# Designing a minibinder for a DNA alkylation repair protein

The target is a DNA alkylation repair protein from Anoxynatronum.

Target sequence: MGKKILRCTIVPAEISLPSDILEIADILLMDQDDLVRKGYGWMLKAASEAHQQEIHDYVMKRKTEMPRTSLRYAIEKMPKELKAAAMEK

Starting binder: QSFITVDVTEEEARIPIRFLEKLVERIKEKGLDTSKLEEAIEKAKQGSPEDFIDFFLYLLEYRKFLQ

Predicted starting complex, target first:
């Protein structure tokens, strides 16, 4: 109950449709609500497990506009090199 | 295991649910029927992550009302 959630992803890596997820992220990209920012960032993280390159490309395309909270969630599971690229430029 | 799992705090584990509830609230405030979205959220609260797939498909029908 309080310690560990074994299944935080609701868009399974094997069957996710990244274009739909990216459309939702674009709609919410500039949202001011912290919960919304965390939520779509988490959504991108979930999709990145099966579509890492597509999600990383999206983040790199939007990173100057994307809130840092959303960006950090989206790249959490990526290799260090991809994280560094997203965080810097 | 067929899904990706992470270790999170109890509050962080609720972020996906709270996020979806926030979006449903916005759509409902605009006067639209959110019953299918609400059903999907209730199933997700019961701990089955597979049920969120339907939510995202339904969510796109409301794309103009998410903000």

Every structure and every effect on binding described here is a computed prediction, not a measurement.

## The binder's N-terminal loop and its neighbors

Problem 1. What does Q1->H/I4->L/E12->D/L57->V do to the starting binder? Of these residues, only I4 has a steady contact, with target E49.

Solution. The variant outperforms in silico and becomes the template, the design on which later rounds build. L4 grazes target C8, T9 and I10, and V57 grazes target D20, while binder I15 loses target Y73 and binder F56 loses target V11. These contacts do not explain the gain.

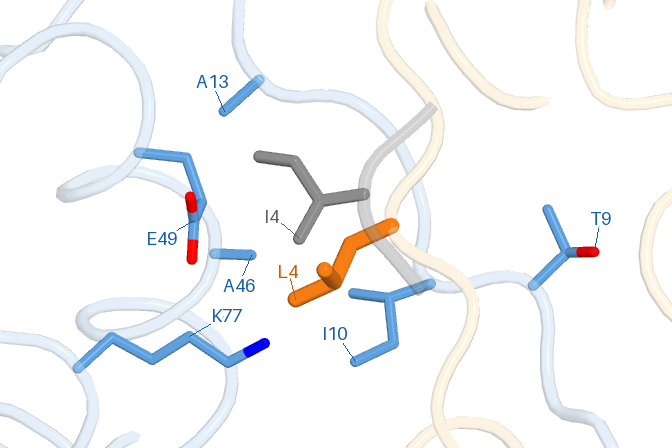
I4->L near target I10 and E49, with the old side chain gray, the new one orange and target residues blue. The close-ups each come from a single predicted structure, whose polar contacts are dashed; some don't hold up in repeat predictions, and the text doesn't count them.

Problem 2. Binder L4 grazes the target, F52 packs on target V11, L59 on target I24, and Q67 hydrogen-bonds to the backbone of target I27. How does L4->T/F52->W/L59->R/Q67->R fare?

Solution. It is expected to be a weaker binder. The pose shifts: T4 and R59 hydrogen-bond to the target backbone, but W52 and R67 lack steady contacts, and binder K22 loses its salt bridge to target D33. The new bonds probably cannot repay that loss and the lost packing.

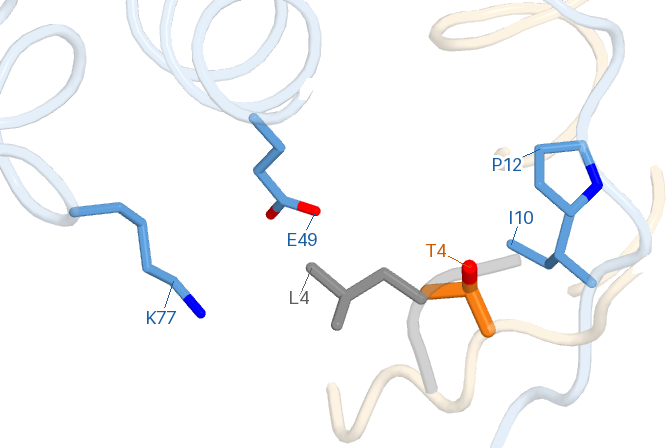
L4->T near target I10 and P12.

Problem 3. What about L4->Y/V6->A/R26->F/F52->M? Binder L4 and V6 only brush the target, R26 forms a salt bridge with target D31, and F52 rests on target V11.

Solution. Binding is far less likely, by the model, which finds no reliable placement. Phenylalanine cannot pair with aspartate as R26 does, though any of the mutations could contribute.

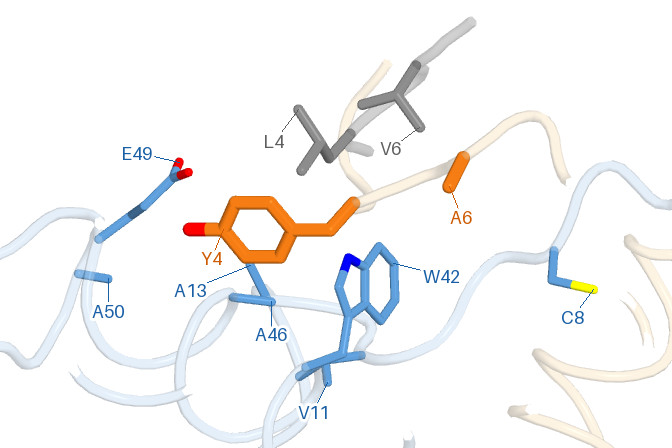
L4->Y/V6->A with target C8, V11, W42 and E49.

## Helix 1 and the surface around target G39

Problem 4. Binder F19 lies against target L28, V36, G39 and Y40; L23 meets target L28, I53 meets target P12 and I15, and V8 brushes target I5. What follows from V8->I/F19->L/L23->I/I53->V?

Solution. The variant badly underperforms in silico, with no dependable pose. Glycine has no side chain, so target G39 plausibly leaves a hollow that a ring fills better than leucine. F19->L is not tested alone, however.

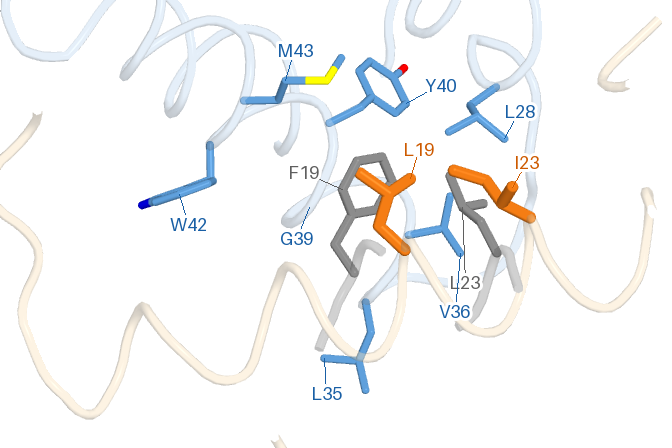
F19->L/L23->I with target L28, V36, G39 and Y40.

Problem 5. How does R26->P/I53->V/L59->Y compare? Binder R26 pairs with target D31, I53 contacts target P12 and I15, and L59 contacts target I24.

Solution. A much weaker binder is expected. In a shifted pose, P26 meets target I27, V53 grazes target T9 and Y59 keeps target I24. The salt bridges to target D31 and D33 disappear, and proline may also distort helix 1.

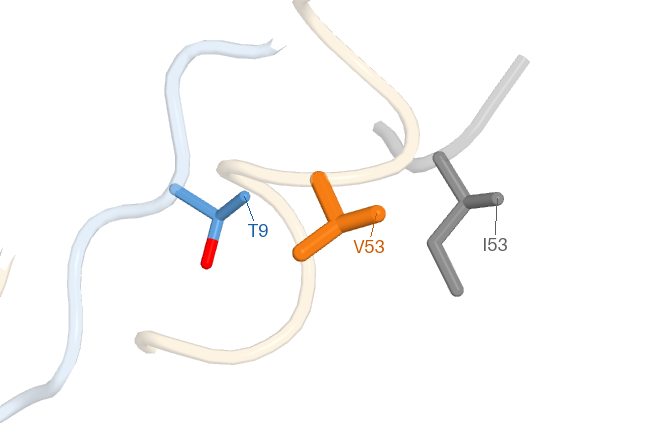
I53->V near target T9, with the old binder laid onto the new pose.

Problem 6. Binder K22 and R63 form salt bridges with target D33 and E23, I15 packs on target K38, and L4 makes only glancing contact. What is the effect of L4->A/I15->Y/K22->Q/R63->A?

Solution. By the model, the variant is much less likely to bind, and its position is uncertain. Removing positive charges that face acidic residues is a plausible cause, as is crowding by tyrosine.

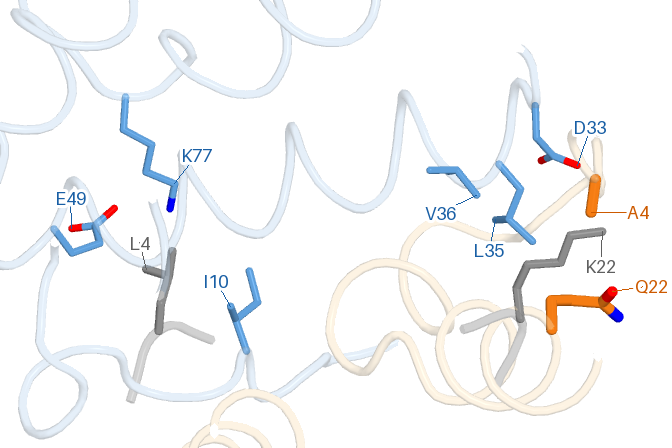
L4->A/K22->Q near target I10 and D33, with the variant laid onto the template's pose.

Problem 7. What happens with V6->A/I15->L? Binder V6 brushes target K77, and I15 leans on target K38.

Solution. This pair is expected to make a stronger binder and is carried forward. A6 has no steady contact, but L15 reaches target K38, G39 and Y73, and the shifted pose brings binder F19 onto target W42 and M43. Leucine branches farther from the backbone than isoleucine, which may seat the helix better, though the mutations are not separated.

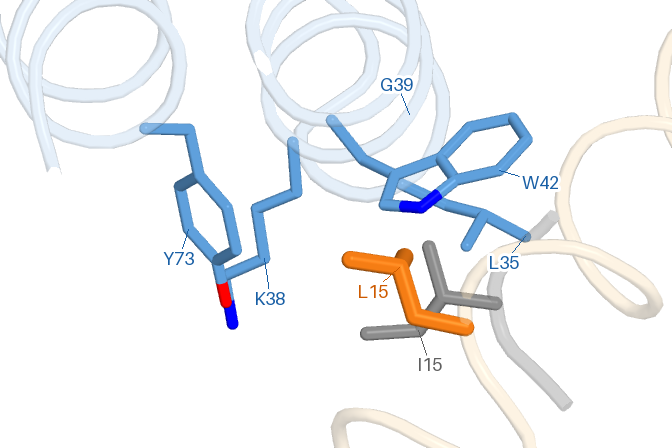
I15->L with target K38, G39 and Y73.

## Helix 3, the tail and the outer faces

Problem 8. Binder K22 and R26 pair with target D33 and D31, L60 packs on target D20, E23 and I24, and L66 on target I27. How does K22->M/R26->Y/L60->I/L66->P do?

Solution. It underperforms severely in silico and yields no trustworthy pose. Neither methionine nor tyrosine can form a salt bridge, a likely cost, and proline may misdirect the tail.

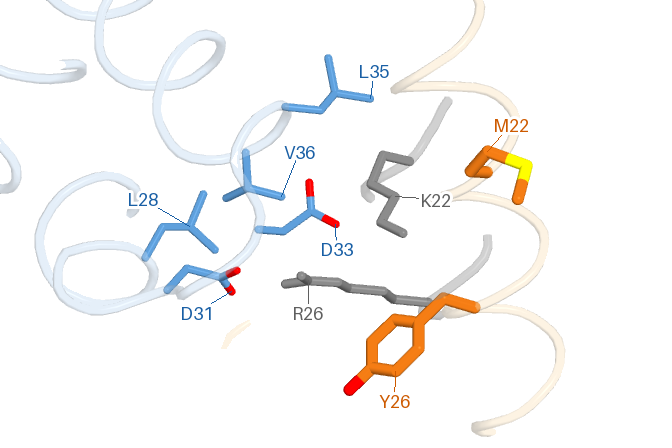
R26->Y/K22->M near target D31 and D33, with the variant laid onto the template's pose.

Problem 9. And S2->N/L60->I/L66->I? Binder S2 has no steady contact, while L60 and L66 sit as just described.

Solution. The variant is more likely to bind, by the model, and becomes the template. The pose shifts, I60 keeps target D20 and I24, and I66 spreads across target I24, I27 and L28. Binder R63 also gains target I27. Fuller coverage of this hydrophobic patch probably helps, and I60 is evidently tolerated in this combination.

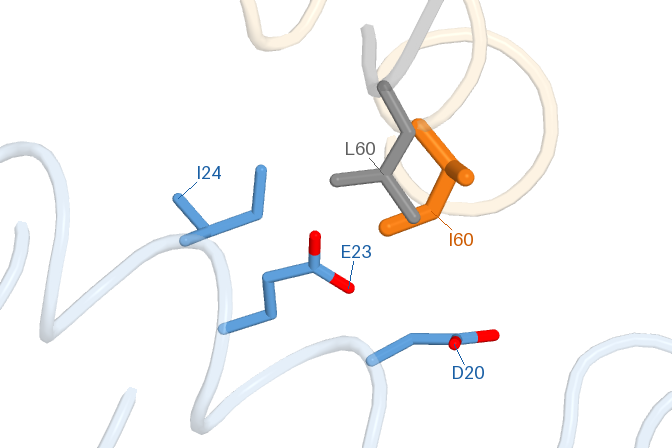
L60->I with target D20, E23 and I24.

Problem 10. What does R18->G/K43->R/I53->L/Y58->E change? Among these binder residues, only R18 now has a steady contact, with target L35.

Solution. The result underperforms in silico. G18 hardly reaches target L35, and binder K22 loses it too as the pose shifts. Binder D12 gains a hydrogen bond to target Y73, but glycine's missing side chain and poor helix propensity may outweigh it.

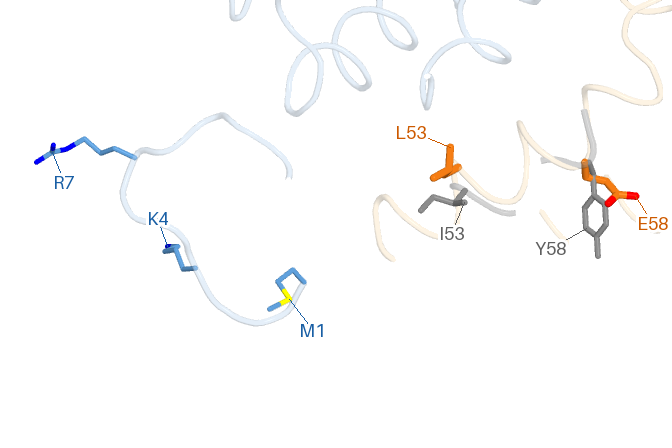
I53->L/Y58->E with target M1, K4 and R7.

Problem 11. Neither binder K36 nor D54 steadily touches the target. What comes of K36->Y/D54->Y?

Solution. Weaker binding is expected. The tyrosines make no steady contact either, yet the pose shifts and binder F19, F52 and I66 lose target M43, W42 and I24, respectively. The effect seems indirect, and its cause is unclear.

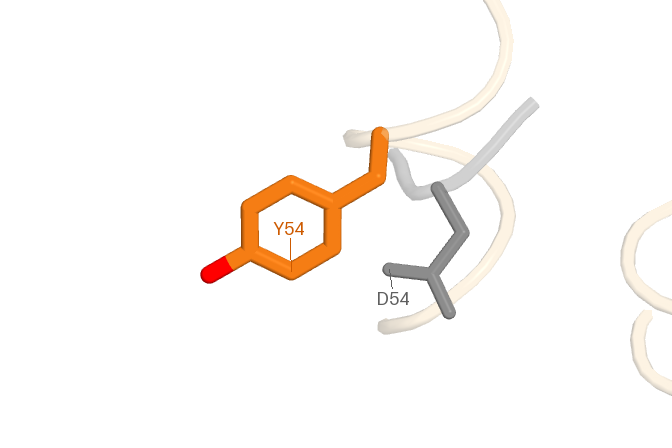
D54->Y, with the old binder laid onto the new pose and no target residue close enough to draw.

## Around target W42 and M43

Problem 12. Binder F3 has no steady partner, and F52 now packs on target W42. How does F3->Y/F52->V fare?

Solution. By the model, binding becomes less likely. The pose shifts, and neither new residue holds a contact. Valine is probably too short to reach the tryptophan.

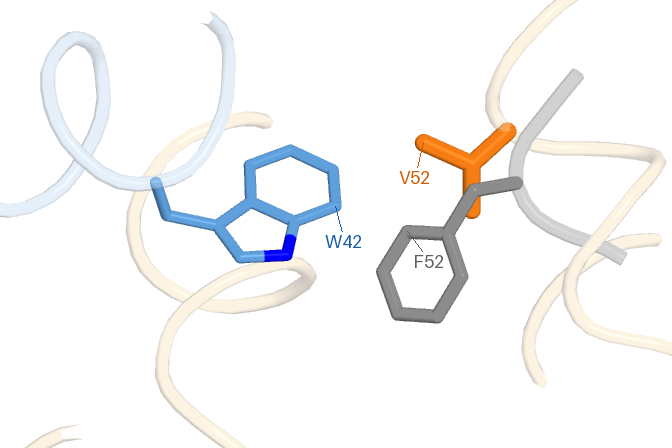
F52->V beside target W42.

Problem 13. What about E39->S/F56->I? Binder E39 lacks steady contacts, while F56 spans target I21, W42 and M43.

Solution. This variant underperforms the template in silico. S39 gains nothing, I56 retains only target M43, and in the shifted pose binder F19 loses target W42 and M43. The broad ring at 56 seems to support the neighboring packing as well as its own.

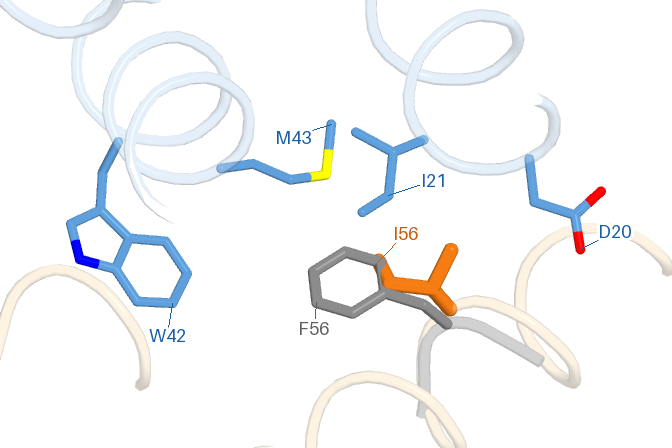
F56->I with target I21, W42 and M43.

Problem 14. Binder P16 packs on target W42 and R26 pairs with target D31; F3 and V57 have no steady partners. What does F3->K/P16->F/R26->H/V57->Q do?

Solution. It is expected to be a far weaker binder. In a different pose, K3 meets target T9, F16 meets target G39 and W42, and H26 only brushes target D31. Histidine, shorter and mostly neutral, likely replaces arginine poorly, and F16 may be too bulky.

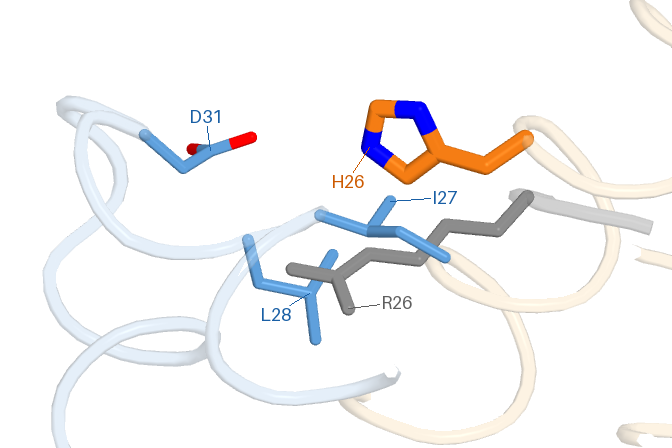
R26->H near target D31, with the old binder laid onto the new pose.

## Across both contact helices

Problem 15. How does F56->N/Y58->F/I60->M/I66->R compare? Binder F56 covers target I21, W42 and M43, I60 covers target D20 and I24, and I66 covers target I24, I27 and L28. Y58 has no steady contact.

Solution. Binding is far less likely, by the model. The binder docks differently, with N56 on target V11, M60 disengaged and R66 in a salt bridge with target E23. Polar side chains at 56 and 66 presumably suit their former hydrophobic sites poorly.

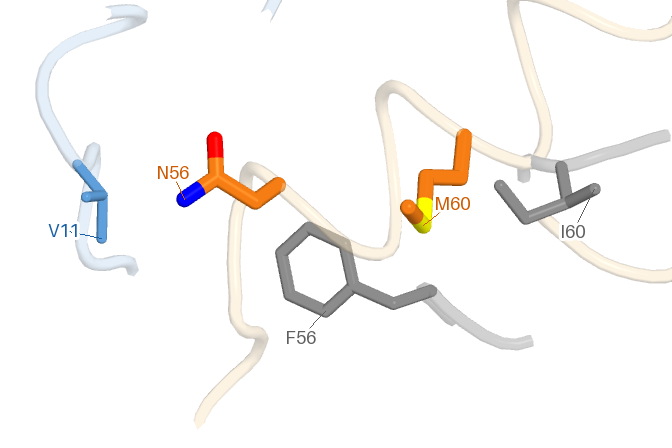
F56->N/I60->M with target V11, the old binder laid onto the new pose.

Problem 16. Binder L15 contacts target K38 and Y73, I60 contacts target D20 and I24, Q67 hydrogen-bonds to target I27, and I53 has no steady partner. What follows from L15->N/I53->E/I60->K/Q67->I?

Solution. A weaker binder is expected. The pose shifts, K60 forms a salt bridge with target D20, and E53 meets target I15 and L17. However, N15 makes only faint contact, I67 lacks the hydrogen bond, and binder F19 loses target W42 and M43. The new charge pair apparently cannot offset this.

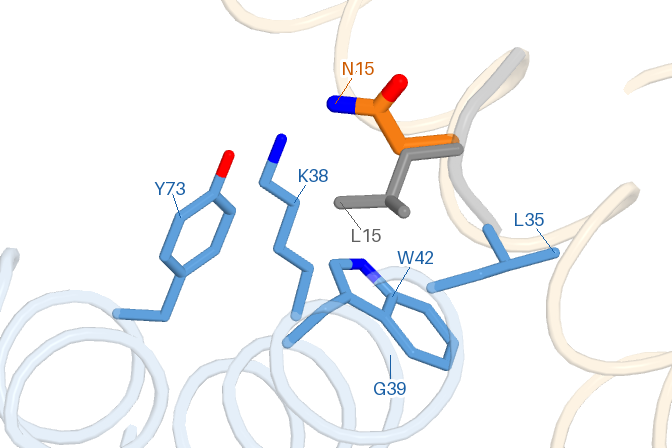
L15->N with target L35, K38 and Y73.

Problem 17. What is the effect of F3->Y/D54->E, at binder positions without steady contacts?

Solution. The variant performs about the same in silico, so the template stays. The pose shifts, but neither conservative mutation adds a contact. Since Y3 is tolerated here, F52->V is the likelier cause in round 12.

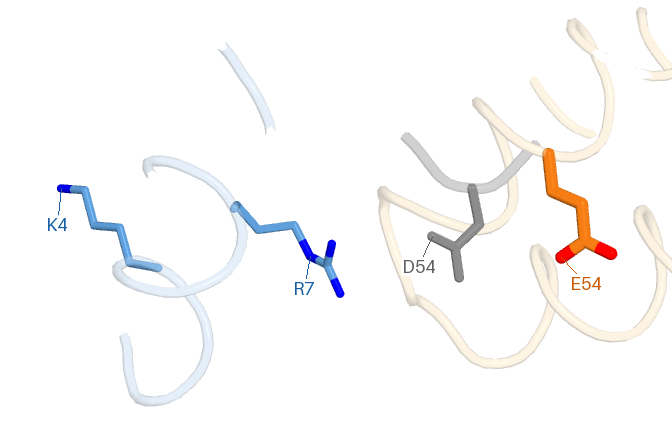
D54->E with target K4 and R7.

Problem 18. Binder P16 rests on target W42, while S48 and I53 lack steady contacts. How does P16->M/S48->D/I53->L do?

Solution. It underperforms by a wide margin in silico. M16 keeps target W42, and binder N2, L4 and L53 gain backbone hydrogen bonds to target A13, V11 and T9. Yet binder F19, F52 and F56 all leave target W42 as the pose shifts. A side chain larger than proline may displace these rings.

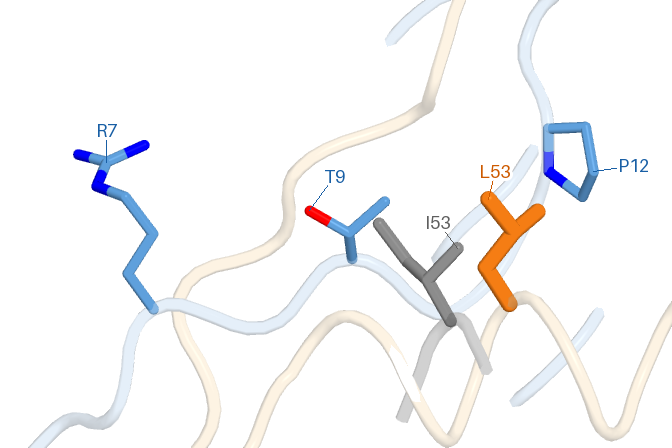
I53->L with target R7, T9 and P12.

## What this target wants

The best design is the template from round 9, carrying Q1->H/S2->N/I4->L/V6->A/E12->D/I15->L/L57->V/L60->I/L66->I. It is expected to be a far stronger binder than the start, and its interface is predicted with confidence.

Final binder: HNFLTADVTEEDARLPIRFLEKLVERIKEKGLDTSKLEEAIEKAKQGSPEDFIDFFVYLIEYRKFIQ

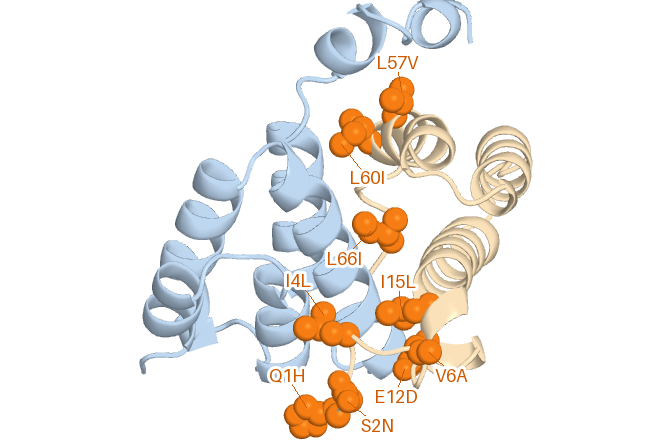
The final complex, with the target pale blue, the binder pale orange and side chains that differ from the start as orange spheres.

Because mutations come in groups, preferences at single positions remain inferences. The predictions favor an aromatic center: binder F19 over target G39, joined by F52, F56 and compact P16 around target W42. They favor aliphatic side chains beside it, with binder L15 on target K38 and Y73, and binder L23, L59, I60 and I66 along target I24, I27 and L28.

At the rim, they favor long, positively charged residues: binder K22, R26 and R63 opposite target D33, D31 and E23. Binder R18 covers target L35, and binder Q67 hydrogen-bonds to the backbone of target I27.

They disfavor shrinking the central rings, enlarging P16, neutralizing the salt bridges, and trading hydrophobic packing for new polar contacts. Even mutations away from the interface can lower predicted binding.